# Refining an antibody Fv against a putative quinol monooxygenase

Target, a putative quinol monooxygenase from Actinomycetes (possibly one domain of it): MSYVVRATWTSTADSVDVIGEVLRELAPLSRQEPGNELYVVHQEPNQPLVFHLFEVYTDEEAYRAHGESDHFQRLAVEKAIPILKSREREFHLTLDF

Starting antibody Fv: VH: QVQLQESGPGLVKPSETLSLTCTVSGSFDDDTYLHWVRQPPGKGLEGLGVIFASGKTKYNSALMSRVTISKDNSKSQVSLKMSSLTAADTAVYYCARIEGVGYPDVWGQGTTVTVSS VL: DIQMTQSPSSLSASLGDRVTISCSASQGVSYVLNWYQQKPDGTVKLLIYYISHLASGVPSRFSGSGSGTDYTLTISSLQPEDIATYYCQQYSRLLLTFGGGTKLEIK

Co-folded model of the target and the binder:
């Protein structure tokens, strides 16, 4: 049973380029975390300012380690989050089907 | 509603170890970071260090040899220990909460510590 | 380590005045620059986060601006309850770094 995070980062016309550059660096670093199973940045075709993050971690503790990581703090907390219009997260567990 | 309350000895002798406790009422979630901050009399605020929900810590480089922050999740408590006290460590000590977004938005009332013979 | 310099260290102004307080960082830094109000009784309250966002319940007479290394807190029309010490604060590398504070008094 894995821990699923569905995050939505909404940028602005002024911030979208910086948010994109942050995610370009953050995604591969996040995938290198021992507890990360998946990290997919995606967008709706007609919503260029909205970034969706589909993330899967081995457990909730692995997700906590992601948030506490030096790369998350440097890229997300210090750069991206302060200039986002909004940041939303939903937490789910995988079902074994 | 999250509330923070500092507690400690008030008066401590030089060379001793200070031990303070911050008790958290309300939720203590995974994104909650808790900082210790102090203010010497007539001076500004000084961050001492942080503890994450995981127990990961980071300390102010000027103080890191003397400071330890720890937590007890079963009691919803975070502790500060500071060794080798001098009169310069006399201050009001605050705990402050960050919910993973980089700004302390909940502060305790502070507890006064005096280091004197 | 990042150093935060506030100016002035103290300020006296009349009711209704426009007040500005400056904060300078020693290095180009994160976007996380916040402002706090400390009342005379020692109570600390967040005013502004992320340079310019008002915290919940903070009156609209407070505003923040700045970029790079230089930041400003502005009170557009000083009120009696604004007697306090104001601190800028930066979050970088998991630590809180505060400016030296600006004590604001009413003439």
């Amino acid at each position: 049973m894995s821990y699923v995070v569905r995050a939505t980062w909404t940028s602005t016309a002024d911030s979208v380029d910086v948010i994109g550059e942050v995610l370009r660096e953050l995604a591969p670093l996040s995938r290198q975390e021992p507890g990360n199973e998946l990290y997919v940045v995606h967008q709706e075709p007609n919503q260029p300012l909205v970034f969706h993050l589909f993330e899967v971690y081995t457990d909730e503790e692995a997700y906590r380690a992601h948030g506490e990581s030096d790369h998350f703090q440097r890229l997300a907390v210090e750069k991206a989050i302060p200039i986002l219009k909004s940041r939303e997260r939903e937490f789910h567990l995988t079902l074994d089907f | 509603q999250v509330q923070l309350q500092e507690s400690g000895p008030g008066l401590v002798k030089p060379s001793e170890t200070l031990s303070l406790t911050c008790t958290v009422s309300g939720s203590f979630d995974d994104d909650t970071y808790l900082h210790w901050v102090r203010q010497p009399p007539g001076k500004g605020l000084e961050g001492l260090g942080v503890i994450f929900a995981s127990g990961k810590t980071k300390y102010n480089s000027a103080l890191m040899s003397r400071v330890t922050i720890s937590k007890d999740n079963s009691k919803s408590q975070v502790s500060l220990k500071m060794s080798s006290l001098t009169a310069a460590d006399t201050a009001v000590y605050y705990c402050a909460r960050i919910e993973g977004v980089g700004y302390p938005d909940v502060w305790g009332q502070g507890t006064t510590v005096t280091v004197s013979s | 380590d990042i150093q935060m310099t506030q100016s002035p260290s103290s300020l006296s102004a009349s009711l209704g005045d426009r007040v500005t307080i400056s904060c300078s960082a020693s290095q180009g830094v994160s976007y996380v620059l916040n402002w706090y109000q400390q009342k005379p009784d020692g109570t600390v309250k967040l005013l502004i986060y992320y340079i310019s966002h008002l915290a919940s319940g903070v009156p609209s007479r407070f505003s923040g601006s700045g970029s790079g290394t230089d930041y400003t807190l502005t009170i557009s029309s000083l009120q009696p309850e604004d007697i306090a010490t104001y601190y800028c604060q930066q979050y970088s590398r998991l630590l809180l770094t505060f400016g030296g504070g600006t004590k604001l008094e009413i003439k």

The site is mostly helical, running from Glu60 to Lys79, with a loop at Ile81 to Ile83 and a strand residue, Arg89. The heavy chain faces Arg64, Glu68, Asp70 and Arg89, the light chain covers Val77 to Ile83, and both reach Gln73.

Binder residues carry the prefix H: or L: and are numbered sequentially along each chain, not by an antibody scheme. Unprefixed residues belong to the target. All structures and binding outcomes here are computed predictions, and none comes from an assay. Each mutant is made from the running best, which is replaced only when a mutant improves on it.

## The loops around Glu78 and Glu68

The first mutant is L:V32L, in CDR-L1, where the valine lightly brushes Val77, Glu78 and Pro82. Relative to the running best, predicted binding deteriorates sharply. No reliable pose emerges, so any explanation is tentative, but the longer leucine may not fit this close to the helix.

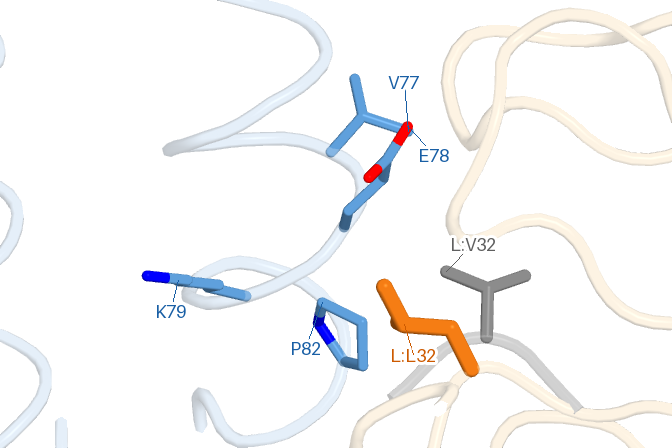
L:V32L is laid onto the earlier pose near Val77, Glu78, Lys79 and Pro82, with the old side chain gray, the new one orange and target residues blue. Dashes in these pictures mark polar contacts in a single prediction; a bond that most other predictions lack is treated as absent in the text.

The next mutant combines H:A53D, H:G100N and L:R93I. H:Ala53 grazes Arg64 and Glu68, H:Gly100 grazes Val77, and the backbone of L:Arg93 hydrogen-bonds to Glu78. The bottom line is poorer predicted binding. The complex cannot be placed with confidence, and the three effects cannot be separated.

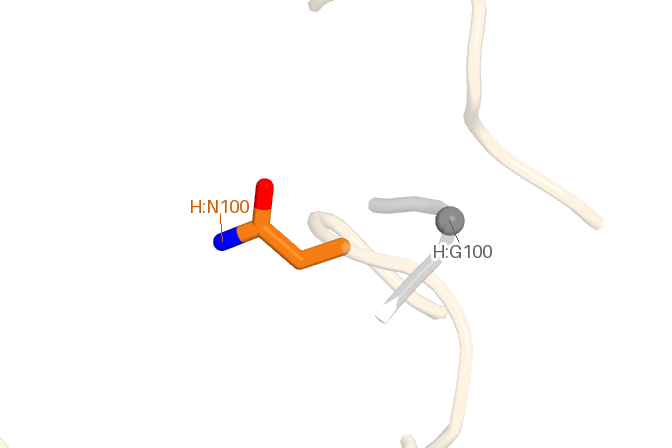
H:G100N is shown, with no target residue close enough to draw.

H:Y33W comes paired with L:S92F. H:Tyr33 lies against Glu68 and hydrogen-bonds to Gln73 and the Gly67 backbone, while L:Ser92 only skims Glu78. In short, binding is likely worse. The pose is again uncertain. Both replacements add bulk and remove a hydroxyl, and either could be responsible.

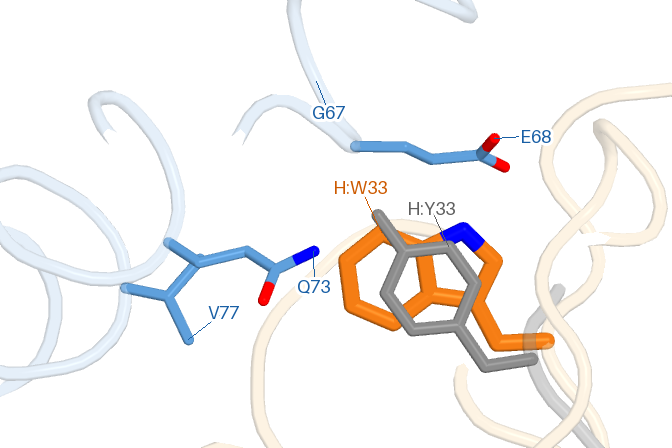
H:Y33W is shown with Gly67, Glu68, Gln73 and Val77.

L:R93I now appears alone, at the CDR-L3 residue whose backbone bonds to Glu78. Predicted binding deteriorates greatly. No dependable pose results, and the original contact does not explain the loss, since isoleucine has the same backbone groups. Perhaps arginine's positive charge suits this acidic surface.

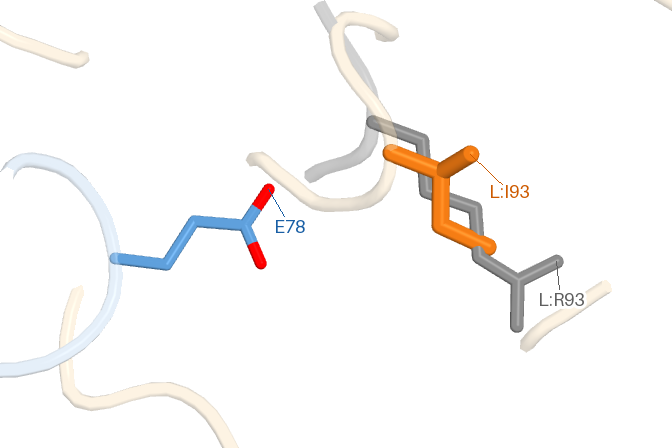
L:R93I is shown beside Glu78.

## The CDR-L3 edge at Gln73

L:L94G removes a side chain that rests on Gln73. The verdict is improved predicted binding, and this mutant becomes the running best. The glycine hardly touches Gln73, but L:Tyr91 now packs against that residue, and H:Lys58 gains a salt bridge to Asp70. L:Arg93 also comes near the like-charged Arg74. Less bulk, or a more flexible loop, may let the neighbors settle into better positions.

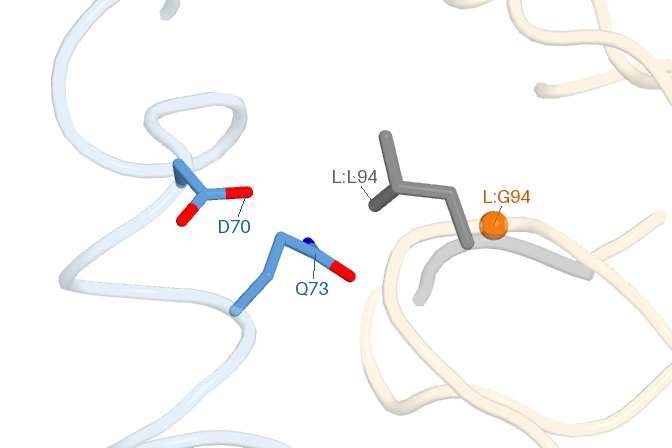
L:L94G is shown with Asp70 and Gln73.

H:G102M, L:V32L and L:R93P follow together. H:Gly102 skims Val77 and L:Val32 packs on it. L:Arg93 by now lies against Gln73 and Arg74 and holds Glu78 by both a backbone hydrogen bond and a salt bridge. Binding is likely much worse, and no trustworthy pose is found. Proline lacks both the charge and a backbone NH, but L:V32L has already fared badly alone, so the blame cannot be assigned.

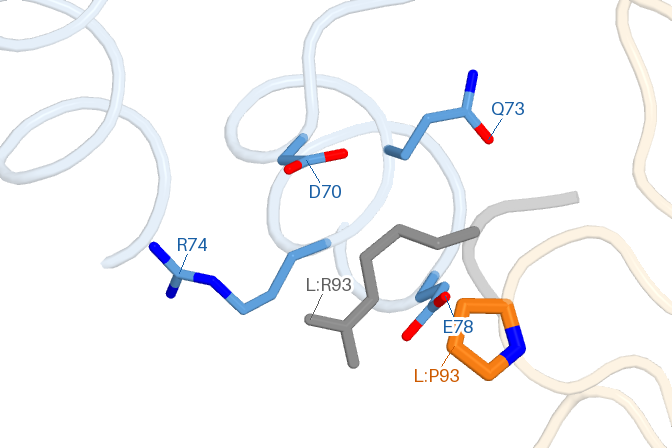
L:R93P is shown with Asp70, Gln73, Arg74 and Glu78.

## The two flanks of the site

On the heavy-chain flank, H:D30E, H:F52Y and H:S54R are combined. H:Asp30 forms a salt bridge with Arg64, H:Phe52 packs on Glu68, and H:Ser54 bonds to Glu68 through both backbone and side chain. Relative to the running best, modelled binding falls steeply.

H:Glu30 keeps the bridge but approaches the like-charged Glu60, and H:Tyr52 packs as before. H:Arg54 gains a salt bridge to Glu61 while losing the side-chain hydrogen bond to Glu68. Farther away, L:Arg93 loses its bridge to Glu78 and L:Tyr91 its packing on Gln73. The larger residues may shift the whole Fv, so that a new ion pair costs established contacts.

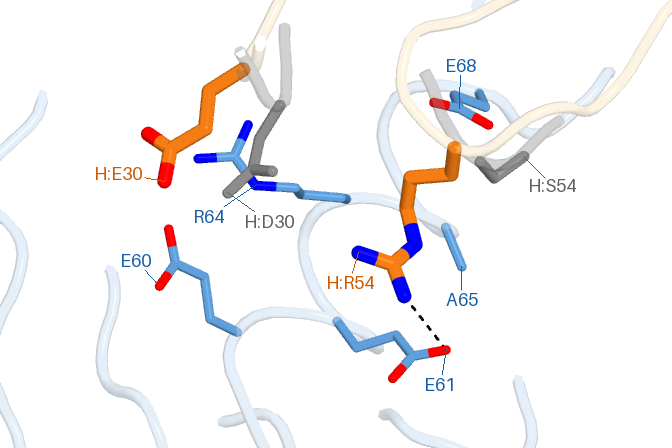
H:S54R and H:D30E are shown with Glu60, Glu61, Arg64, Ala65 and Glu68.

On the opposite flank come L:Y31R, L:Y50R and L:S92N. L:Tyr31 makes a backbone-to-backbone hydrogen bond with Glu78 and covers Lys79, Pro82 and Ile83. L:Tyr50 rests on Ile81 and Pro82, and L:Ser92 brushes Glu78. The result is far poorer predicted binding, with no settled pose. Arginines are plausibly poor substitutes for aromatic rings on this largely nonpolar patch, though no single replacement is isolated.

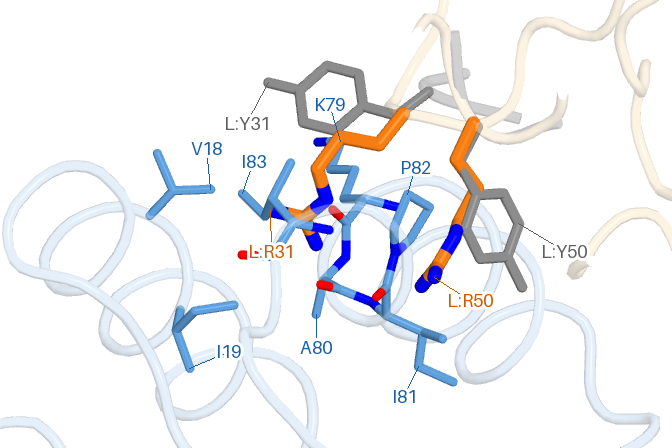
L:Y31R and L:Y50R are laid onto the earlier pose near Lys79, Ile81, Pro82 and Ile83.

L:S30T adds a methyl group to a CDR-L1 serine that lies against Glu78. In brief, binding is likely worse. The threonine forms a hydrogen bond to the Glu78 backbone, so the contacts do not account for the decline.

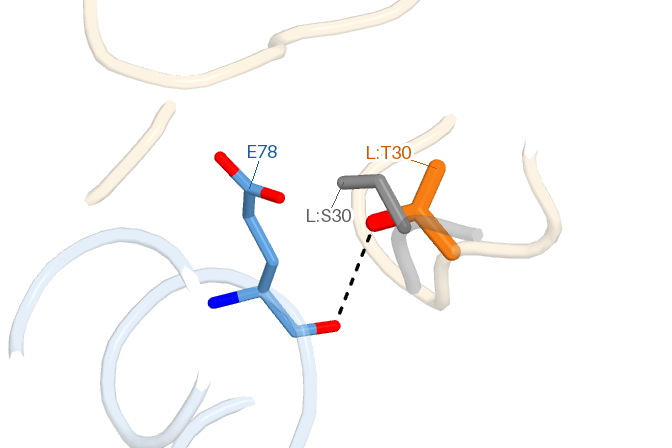
L:S30T is shown next to Glu78.

H:D30S, H:D31E and H:G100N form the next mutant. H:Asp30 is bridged to Arg64. H:Asp31, which initially paired with Arg89, has no steady contact in the running best, and neither has H:Gly100. Predicted binding improves, and all three replacements are carried forward.

H:Ser30 gives up the bridge and only grazes Glu60 and Arg64, H:Glu31 forms a salt bridge with Arg89, and H:Asn100 brushes Val77. Glutamate's extra reach and the removal of a negative charge near Glu60 may both help, but the credit belongs to the set.

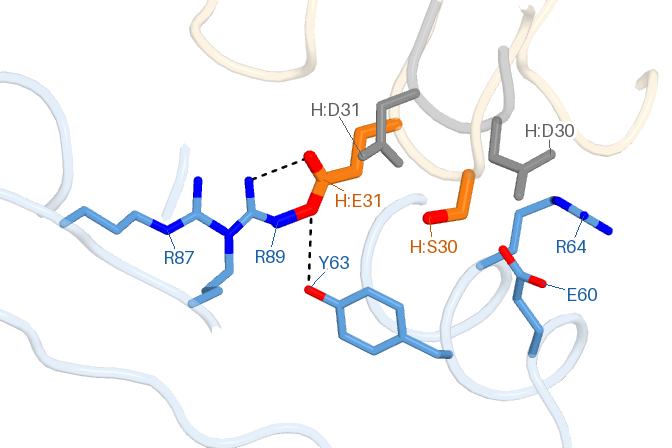
H:D30S and H:D31E are shown, with the old binder laid onto the new pose, near Glu60, Tyr63, Arg64, Arg87 and Arg89.

L:S30T returns, now with H:P104A. L:Ser30 still packs on Glu78, while H:Pro104, in CDR-H3, makes no lasting contact with the target. The outcome is improved predicted binding, and both replacements join the running best.

L:Thr30 again bonds to the Glu78 backbone, and H:Ala104 stays clear of the target. H:Asn100 gains a hydrogen bond to the Gly67 backbone and L:Val32 packs on Glu78, while L:Arg93 leaves Gln73. Removing the proline may let CDR-H3 adjust. However, the heavy chain has also changed since L:S30T was tried alone, so the gain cannot be pinned on H:P104A.

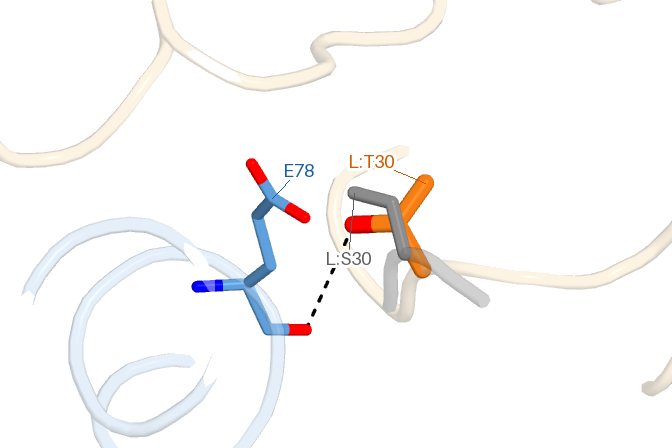
L:S30T is shown with Glu78 in the mutant that also carries H:P104A.

## The central contacts at Gln73 and Glu68

L:Y91F removes the hydroxyl from a tyrosine that hydrogen-bonds to Gln73 and packs on Gln73, Val77 and Glu78. Binding is likely far worse. Phenylalanine retains only the Val77 contact, and L:Arg93 loses its bridge to Glu78, although H:Lys56 gains one to Asp70. The hydroxyl appears to anchor the ring and, through it, the neighboring part of CDR-L3.

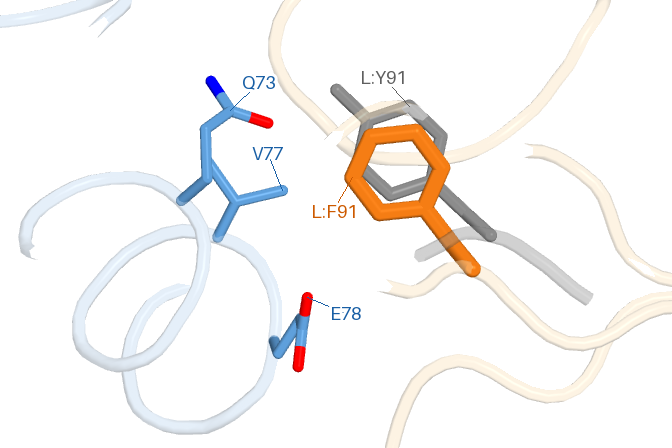
L:Y91F is shown with Gln73, Val77 and Glu78.

H:A53D is next paired with L:V29G. H:Ala53 now packs on Arg64 and bonds through its backbone to Glu68, whereas L:Val29 has no steady target contact. Relative to the running best, computed binding deteriorates. H:Asp53 keeps both contacts but sets a negative charge beside Glu68. L:Gly29 makes no contact, and L:Tyr91 loses its packing on Glu78. Charge repulsion is a plausible cause, though the glycine could contribute.

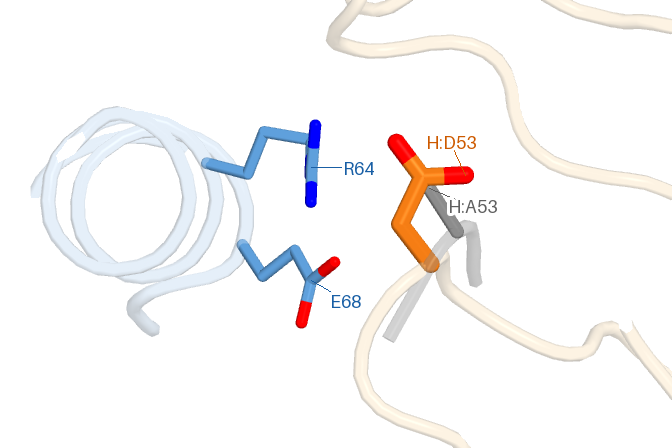
H:A53D is shown with Arg64 and Glu68.

H:Y33G removes the ring of H:Tyr33, whose one steady contact is now packing on Glu68. The bottom line is much poorer predicted binding. Glycine loses touch with the target, and H:Asn100 loses its hydrogen bonds to Gln73 and the Gly67 backbone, a loss that a new H:Glu31 bridge to Arg87 does not offset. The ring probably supports CDR-H3 as well as touching the target.

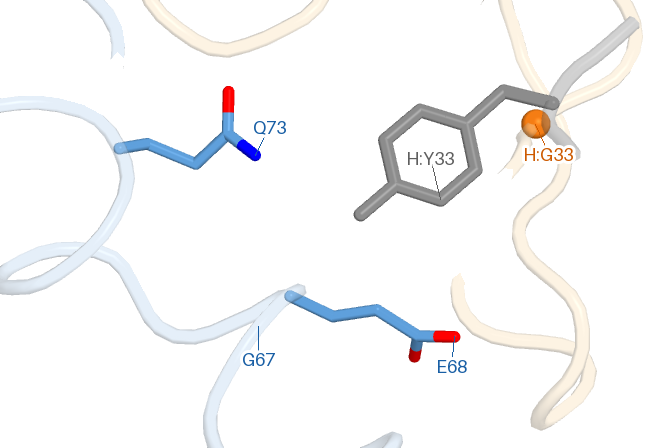
H:Y33G is shown with Gly67, Glu68 and Gln73.

Another mutant joins H:A53D, L:V29G and L:R93I. H:Ala53 contacts Arg64 and Glu68, L:Val29 has no stable partner on the target, and L:Arg93 packs on Arg74 while holding Glu78 by backbone and side chain. In short, binding is likely worse.

H:Asp53 again sits near Glu68 and no longer packs on Arg64, while L:Gly29 grazes Lys79. L:Ile93 keeps the backbone bond and packs on Asp70 and Gln73, but cannot form the salt bridge. H:Asn100 loses both hydrogen bonds. H:Lys56 pairs with Asp70 and H:Val101 meets Ile81, yet these gains seem not to repay the lost polar contacts.

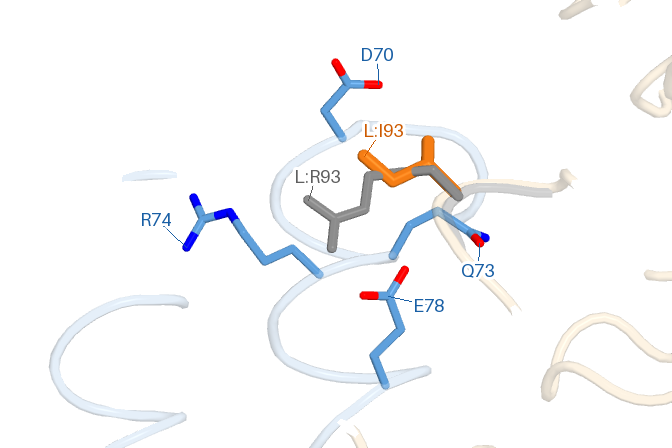
L:R93I is shown with Asp70, Gln73, Arg74 and Glu78.

## Positions behind the contact surface

H:I98T alters a CDR-H3 residue with no steady target contact. Predicted binding improves, and the mutant becomes the running best. The threonine makes no lasting contact either, so the contacts offer no explanation. An indirect effect on loop shape is possible.

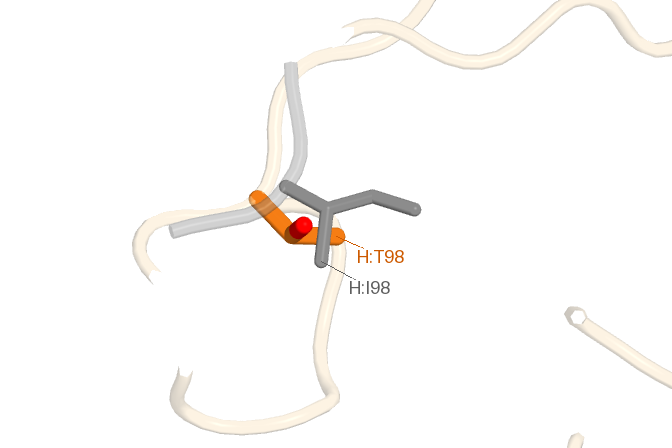
H:I98T is shown, with no target residue near enough to draw.

L:V29G is tried alone, at a CDR-L1 valine that likewise makes no steady contact. The verdict is predicted binding about the same, so the running best stands. The glycine stays off the target, while L:Thr30 picks up a hydrogen bond to the Glu78 backbone. This neutral result points to H:A53D as the likelier liability in their earlier pairing.

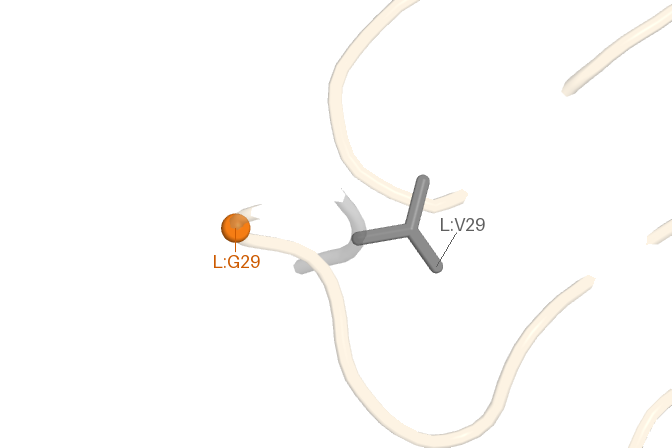
L:V29G is shown with the old binder laid onto the new pose and no target residue close enough to draw.

## The complete interface

The best design overall carries H:D30S, H:D31E, H:I98T, H:G100N, H:P104A, L:S30T and L:L94G. It is predicted to bind far better than the starting Fv, and its interface is modelled with confidence.

Final sequence: VH: QVQLQESGPGLVKPSETLSLTCTVSGSFDSETYLHWVRQPPGKGLEGLGVIFASGKTKYNSALMSRVTISKDNSKSQVSLKMSSLTAADTAVYYCARTENVGYADVWGQGTTVTVSS VL: DIQMTQSPSSLSASLGDRVTISCSASQGVTYVLNWYQQKPDGTVKLLIYYISHLASGVPSRFSGSGSGTDYTLTISSLQPEDIATYYCQQYSRGLLTFGGGTKLEIK

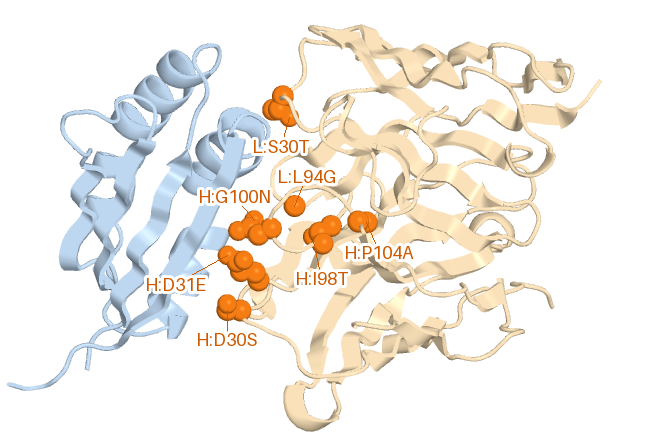
The whole final complex is shown with the target pale blue, the binder pale orange and the side chains that differ from the start as orange spheres.

At the center of this target, the predictions favor tyrosine at L:91, bonded to Gln73, and arginine at L:93, paired with Glu78. They also favor a small residue at L:94 and valine over leucine at L:32. The patch around Pro82 is covered by the aromatic rings of L:Tyr31 and L:Tyr50.

Around Glu68, the favored arrangement is packing by H:Tyr33 and H:Phe52, with small, uncharged residues at H:53 and H:54 supplying hydrogen bonds. H:Asn100 bonds to Gly67 and Gln73, and complementary charges complete the edge, with H:Glu31 facing Arg89 and H:Lys58 facing Asp70.

The predictions argue against removing the L:Tyr91 hydroxyl, the H:Tyr33 ring or the L:Arg93 charge. Less firmly, because these changes came in groups, they disfavor an acid beside Glu68, long side chains crowding that helix, and arginines on the nonpolar loop. A new hydrogen bond or salt bridge does not by itself ensure better predicted binding, so each replacement is best judged by what happens across the whole interface.